# A nanobody against 30S ribosomal protein S9

The starting design is a nanobody (VHH) that lies across a helical face and neighboring loops of its target, 30S ribosomal protein S9 from candidate-phyla bacteria. Every structure and outcome here comes from prediction, with nothing measured.

Target sequence: MSTVGKRKTAVARIRLFQKGKNKITVNEKDYKDYFQTEDMQGKVREPIDKMKITDKFDISILVKGGGLDAQAEATAHGIARALVKLDEEAYRKRLRKEELLTRDSRKKERKKPGLKRARKAPRWSKR

Starting nanobody: EVQLVESGGGLVQAGGSLRLSCAASGSDFSISTAGWYRQAPGKQRVVVASITFLGRIYYSNSVKGRFTISRDNAKNTVYLQMNSLKPEDTAVYYCWLEDLNGNEYWGQGTQVTVSS

Predicted starting complex, target first:
């Protein structure tokens, strides 16, 4: 699982690895060695703590740009996005399984009327 | 290794309510999708409800509006509140987990019987 977090000019690339030992590295260093204040360390852990995750992940983070505080915030953003993405993938997998069990190909065509494809969105809704 | 223990099943009158609980151990419950399946006599096991680790919920059409799934990650427990029960809800109810690797785990099941 890979995501990107951002804060100001800071960019954090996040990789999550399941079945880990709760190891968190930033630019190949332990995160406490890279982010040396308790405040920044707390930011890195915040998404995991707030979501009450007890799973044993390893997290690899590559950060560039900005100052250390911005990098810690970008890291937190990236970790939160990775967890949301894992959850979305689990949900889509569930829905896909249920569609295969109950899907009739005729229902697919009935759910896609040509009217919706012919309707153009207003310019402001397309952005 | 992974153990799922259901509770809360039993005999109930039509229109009544039951609350099923499933306690998980030996698993990464906090990042697993949890849910309930049921199997009526002579039928295939079918989904009732599921809930992802961030709380996205699926209900089968037959239980929407009557059943509520929830989870408590601190207790490694998933719940199924069953209201307005009907005789066709009579089945063995199985707790289910799926981890992020796709491994599925099942409880032994708990009987729910709804008399008319």
């Amino acid at each position: 699982m890979s995501t990107v977090g951002k804060r100001k000019t800071a960019v954090a690339r996040i990789r999550l690895f399941q079945k880990g030992k709760n190891k968190i590295t930033v630019n190949e260093k332990d995160y406490k060695d890279y982010f040396q204040t308790e405040d920044m360390q707390g930011k890195v852990r915040e998404p995991i703590d707030k979501m009450k995750i007890t799973d044993k992940f390893d997290i690899s983070i590559l950060v560039k740009g900005g100052g250390l505080d911005a990098q810690a915030e970008a890291t937190a953003h990236g970790i939160a996005r990775a967890l949301v993405k894992l959850d979305e993938e689990a949900y889509r997998k569930r829905l896909r399984k249920e569609e295969l069990l109950t899907r009739d190909s005729r229902k697919k065509e009935r759910k896609k009327p040509g009217l919706k494809r012919a309707r153009k969105a207003p310019r402001w809704s397309k952005r | 290794e992974v153990q799922l223990v259901e509770s809360g099943g039993g005999l109930v009158q039509a229109g009544g309510s039951l609350r099923l609980s499933c306690a998980a151990s030996g698993s990464d419950f906090s990042i697993s999708t949890a849910g309930w399946y049921r199997q009526a006599p002579g039928k295939q096991r079918v989904v009732v409800a599921s809930i992802t680790f961030l709380g996205r919920i699926y209900y089968s059409n037959s239980v929407k509006g009557r059943f509520t799934i929830s989870r408590d990650n601190a207790k490694n427990t998933v719940y199924l509140q069953m209201n307005s029960l009907k005789p066709e809800d009579t089945a063995v109810y199985y707790c289910w987990l799926e981890d992020l690797n796709g491994n599925e785990y099942w409880g032994q099941g708990t009987q729910v019987t709804v008399s008319s």

Numbering is sequential along each chain rather than following an antibody scheme. The binder's CDR1 rests on the target loop spanning Ile53 to Asp55, and CDR2 gathers around target Asp87. CDR3 reaches target Gln18, Lys93 and Lys97, while framework Tyr37 hydrogen-bonds to target Arg94.

Each round is compared with the reference, the best design so far. Replaced residues are always the binder's, and the partners they touch are the target's.

## Round 1: valine in place of Thr52

In CDR2, Thr52 hydrogen-bonds to Asp87 and lies against Ala90 and Tyr91. With valine there, the design underperforms badly in silico, and no reliable pose emerges. Valine has nearly threonine's shape but no hydroxyl, so the bond to Asp87 probably matters.

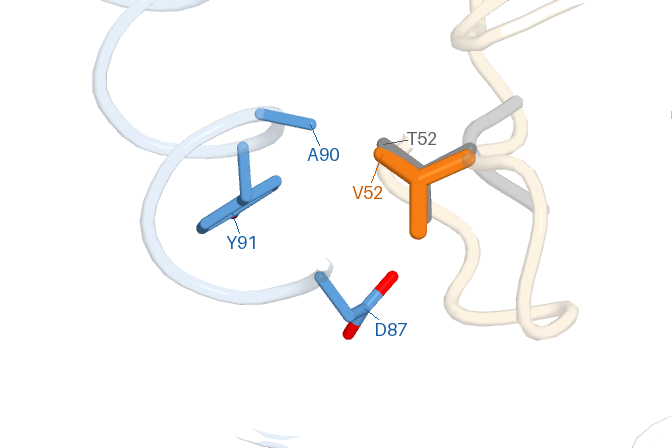
Valine in place of Thr52 near target Asp87, Ala90 and Tyr91, with the old side chain gray, the new one orange and target residues blue. Throughout, dashed lines are the polar contacts of just the one model drawn; the discussion ignores those that don't recur across predictions.

## Round 2: arginine in place of Glu98, tyrosine in place of Leu100

In CDR3, Glu98 forms salt bridges with Lys93 and Lys97, and Leu100 touches Gln18 and Leu86. The pair is computed to be strongly unfavorable, leaving the pose uncertain. Arginine facing two lysines is a plausible cause, though tyrosine may contribute.

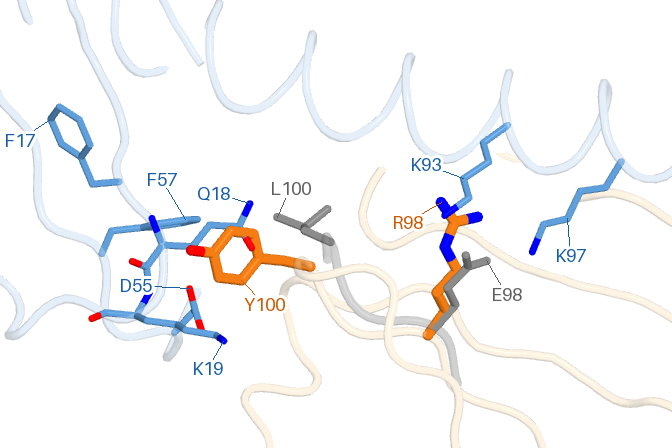
Arginine 98 and tyrosine 100, overlaid on the reference pose near target Gln18, Asp55, Lys93 and Lys97.

## Round 3: phenylalanine in place of Leu100, serine in place of Asn101, leucine in place of Gly102

Beside Leu100 and its contacts with Gln18 and Leu86, Asn101 grazes Gln18 and Lys19, and Gly102 grazes Lys93. This CDR3 variant is far inferior by the score. It has no dependable pose, so contacts cannot explain the result.

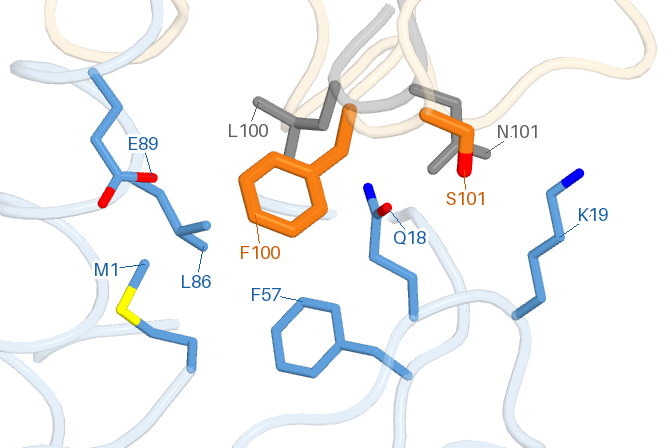
Phenylalanine 100 and serine 101 near target Gln18, Lys19, Phe57 and Leu86.

## Round 4: isoleucine in place of both Leu54 and Arg56

In CDR2, Leu54 nestles against Met51, Val84 and Asp87, its backbone bonding to Asp87. Arg56 forms salt bridges with Asp87 and Glu88 and leans on Tyr91. The variant underperforms by a wide margin in silico and finds no trustworthy pose. Lost charge pairing or a poor fit of the branched side chains could be responsible.

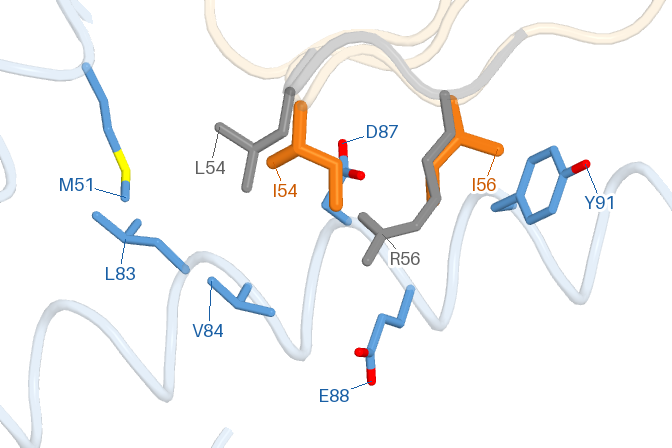
Isoleucines 54 and 56, overlaid on the reference pose near target Met51, Val84, Asp87 and Glu88.

## Round 5: leucine in place of Ser32, isoleucine in place of Thr33, phenylalanine in place of Leu100

In CDR1, Ser32 has no lasting partner and Thr33 only brushes Ala90, while CDR3's Leu100 touches Gln18 and Leu86. The combination outperforms in silico, and all three replacements enter the reference.

The pose shifts. Leu32 covers Leu86 and Ala90, and Ile33 meets Ala90 and Arg94. Phe100 lies against Ile53 and Asp55, with backbone bonds to Gln18 and Asp55. Binder Asp28 moves away from the like charge of target Asp55, but binder Asp99 approaches it. Better nonpolar coverage of the helix may explain the gain.

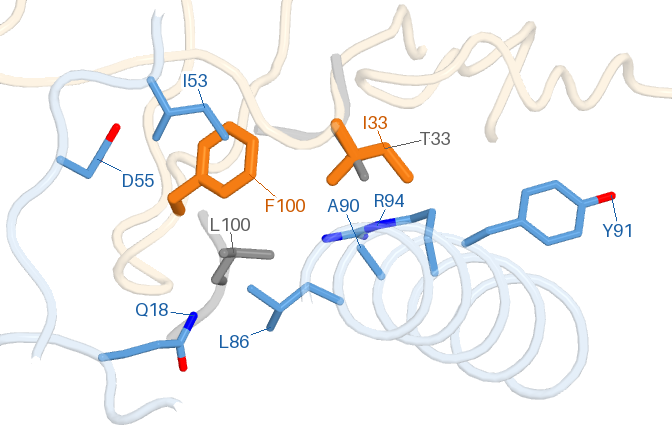
Phenylalanine 100 and isoleucine 33 near target Ile53, Asp55, Ala90 and Arg94, with the earlier binder overlaid on this pose.

## Round 6: alanine in place of Leu32, proline in place of Ile33

These CDR1 residues together cover Leu86, Ala90 and Arg94. The result is inferior by the score. Alanine makes no steady contact and proline keeps only Ala90, suggesting that the larger side chains provide useful packing.

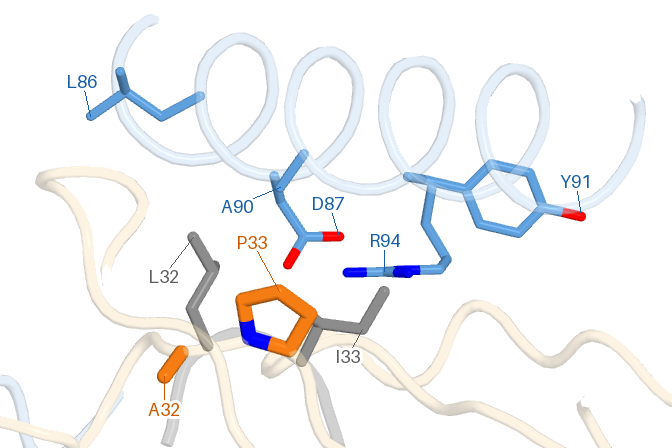
Alanine 32 and proline 33 near target Leu86, Ala90 and Arg94.

## Round 7: phenylalanine in place of Arg56, leucine in place of Phe100

Arg56 pairs with Asp87 and rests on Glu88 and Tyr91, while Phe100 engages Gln18, Ile53 and Asp55. Replacing both is computed to be highly unfavorable, and no pose is well supported. Losing the salt bridge is a likely cause, but this round cannot separate the two replacements.

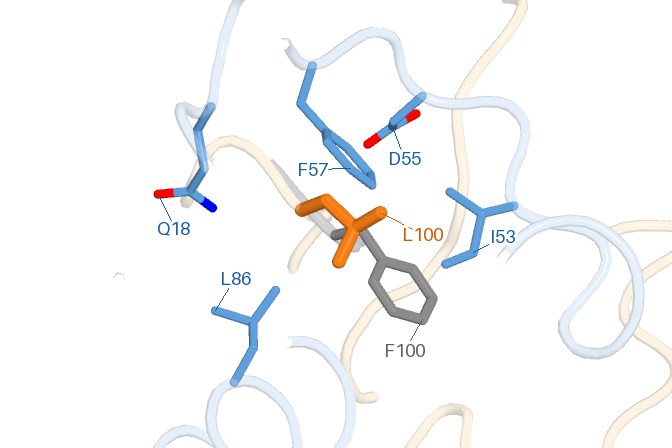
Leucine in place of Phe100 near target Gln18, Ile53, Asp55 and Phe57.

## Round 8: leucine in place of Phe100

Here only Phe100, the partner of Gln18, Ile53 and Asp55, changes. The variant is level with the reference by the score, and phenylalanine stays. Leucine keeps the backbone bond to Gln18 and touches Ile53, Asp55 and Phe57, so either hydrophobic residue seems to serve. This implicates position 56 in round 7 and suggests that CDR1 drove the gain in round 5.

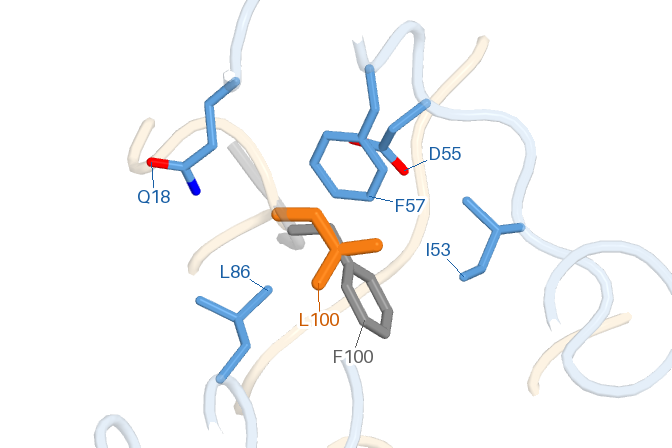
Leucine in place of Phe100 beside target Ile53, Asp55, Phe57 and Leu86.

## Round 9: leucine in place of Phe53

CDR2's Phe53 contacts Met51 and Ile53, and its backbone bonds to Asp87. Leucine underperforms in silico. It keeps Ile53 and the backbone bond but loses Met51, so the ring probably fills this nonpolar patch better.

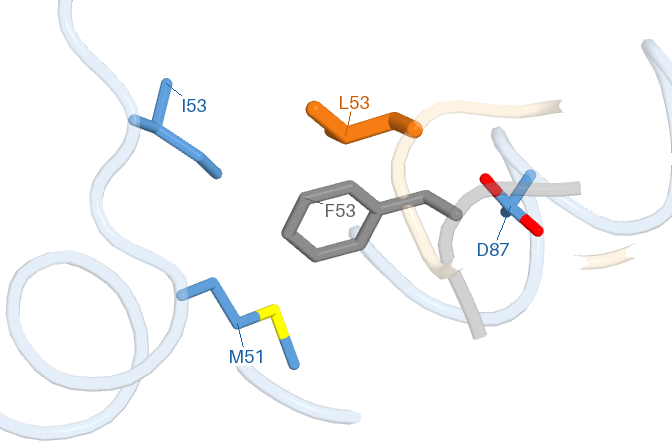
Leucine in place of Phe53 near target Met51, Ile53 and Asp87.

## Round 10: histidine in place of Arg56, asparagine in place of Phe100, glutamine in place of Asn101

Arg56 pairs with Asp87, Phe100 lies on Ile53 and Asp55, and Asn101 bonds to the Lys19 backbone. By the score, this variant is markedly inferior.

The pose moves, and CDR1 loses hydrogen bonds to Thr54 and Asp55. Histidine offers Asp87 only a hydrogen bond, Asn100 touches just Gln18, and Gln101 scarcely reaches Lys19. The losses of charge and hydrophobic packing probably add up.

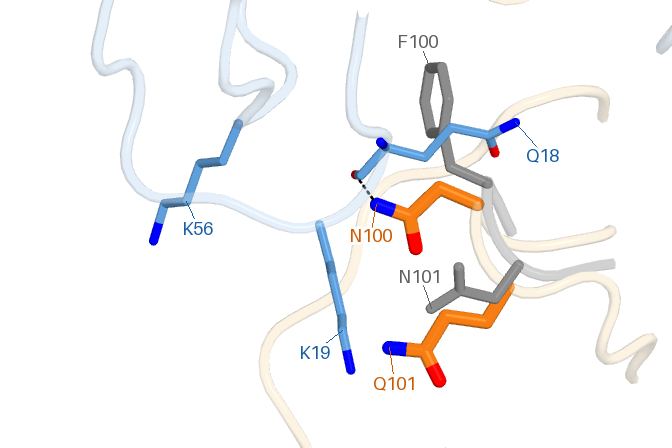
Asparagine 100 and glutamine 101 near target Gln18, Lys19 and Lys56, with the earlier binder overlaid on this pose.

## Round 11: methionine in place of Phe53, asparagine in place of Arg56

Phe53 covers Met51 and Ile53, and Arg56 supplies the salt bridge to Asp87. The pair is computed to be unfavorable. Like leucine, methionine misses Met51, while asparagine touches Tyr91 and bonds to Asp87 without a charge. A new salt bridge from binder Asp28 to target Lys56 apparently cannot compensate.

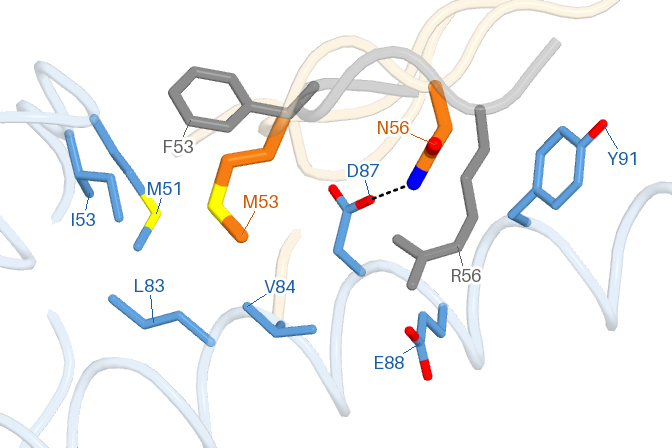
Methionine 53 and asparagine 56 near target Met51, Ile53, Asp87 and Tyr91.

## Round 12: asparagine in place of Asp28, lysine in place of Leu32, phenylalanine in place of Arg56

In CDR1, Asp28 skims Thr54 and Asp55, and Leu32 covers Leu86 and Ala90. CDR2's Arg56 pairs with Asp87. In silico, the variant underperforms severely.

Asn28 stays peripheral, lysine loses Leu86, and phenylalanine rests on Glu88 and Tyr91 but cannot pair with Asp87. Binder Glu98 also loses target Lys93. Every variant lacking Arg56 fares worse, which suggests that its charge matters, although it is never replaced alone.

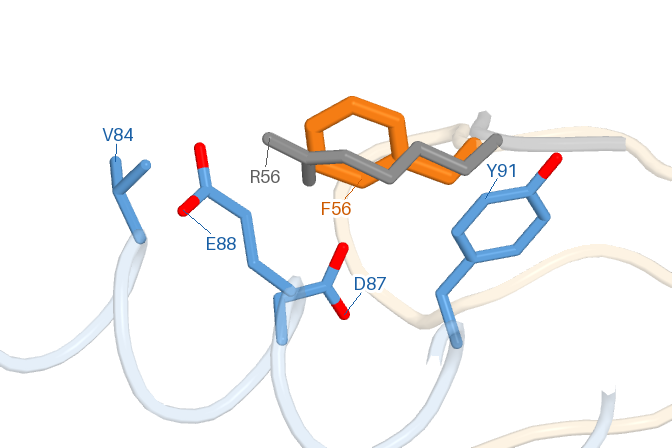
Phenylalanine in place of Arg56 near target Asp87, Glu88 and Tyr91.

## Round 13: threonine in place of Asp99

CDR3's Asp99 sits near Asp55, another negative charge. Threonine is superior by the score and joins the reference. It hardly touches Asp55, so relief of repulsion is the likely benefit. Binder Asn101 trades target Lys19 for a backbone bond to Asp55, and binder Ser30 regains target Ile53.

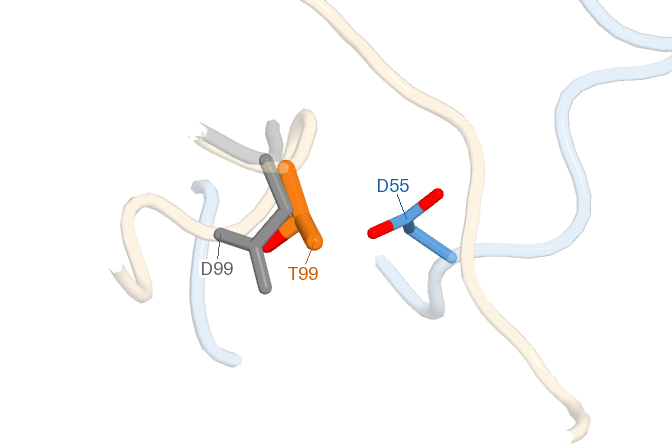
Threonine in place of Asp99 near target Asp55.

## Round 14: serine in place of Asn101, leucine in place of Gly102

In CDR3, Asn101 now bonds to Asp55 through its backbone, and Gly102 just brushes Gln18. The pair is computed to be favorable and is carried forward.

Serine adds a side-chain bond to Asp55 and a backbone bond to Lys19, and leucine settles against Gln18 and Lys19. Binder Phe100 gives up its backbone bond to Asp55. Both replacements also appear in round 3, so their value seems to depend on the intervening changes in CDR1 and at position 99.

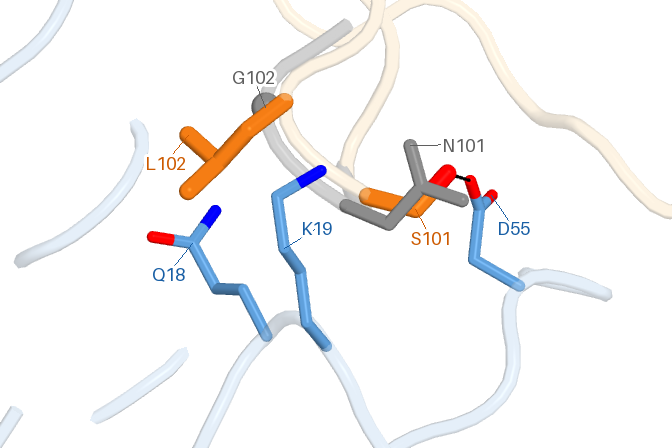
Serine 101 and leucine 102 near target Gln18, Lys19 and Asp55.

## Round 15: threonine in place of Leu32, valine in place of Asn103

CDR1's Leu32 now lies against Asp87 and Ala90, and CDR3's Asn103 grazes Lys19. The variant is much inferior by the score. Threonine barely reaches leucine's partners, valine has no stable contact, and binder Ser101 loses its bond to Lys19. Reduced packing at position 32 would fit rounds 6 and 12, though valine may share the blame.

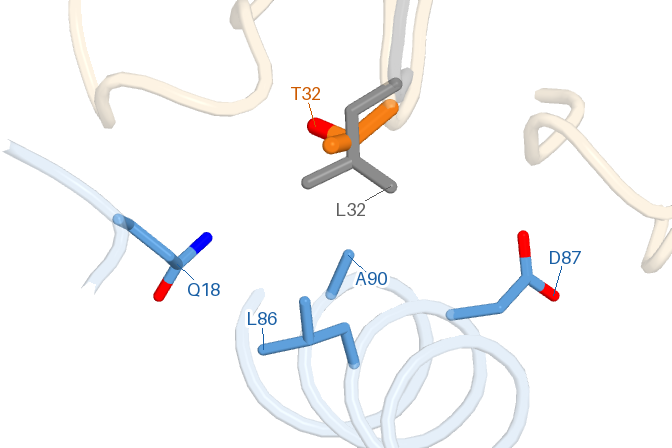
Threonine in place of Leu32 near target Leu86, Asp87 and Ala90.

## The resulting design

The best design is the one from round 14, carrying Leu32, Ile33, Thr99, Phe100, Ser101 and Leu102. It far outperforms the start in silico, and its interface is predicted with confidence.

Final nanobody: EVQLVESGGGLVQAGGSLRLSCAASGSDFSILIAGWYRQAPGKQRVVVASITFLGRIYYSNSVKGRFTISRDNAKNTVYLQMNSLKPEDTAVYYCWLETFSLNEYWGQGTQVTVSS

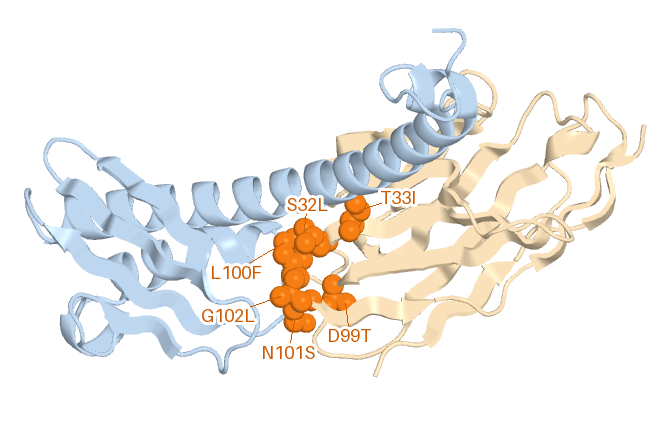
The whole final complex, with the target pale blue, the binder pale orange and side chains that differ from the start as orange spheres.

## What the predictions favor

The predictions favor a CDR2 built around target Asp87, with a hydroxyl at binder position 52, backbone bonds from 53 and 54, and arginine at 56, which also reaches target Glu88. Phenylalanine at binder 53 suits target Met51, and bulky aliphatic residues at binder 32 and 33 suit the helix around target Ala90.

In CDR3, they favor keeping Glu98 opposite target Lys93 and a neutral residue at 99 near target Asp55. Phenylalanine or leucine serves at 100. With the other replacements present, Ser101 and Leu102 together engage target Gln18, Lys19 and Asp55.

The models argue against removing the polar partners of target Asp87, shrinking the side chains at binder 32 and 53, or placing like charges beside target Asp55 and the helix lysines. The evidence is most direct at binder positions 52, 53, 99 and 100, where single replacements are tested.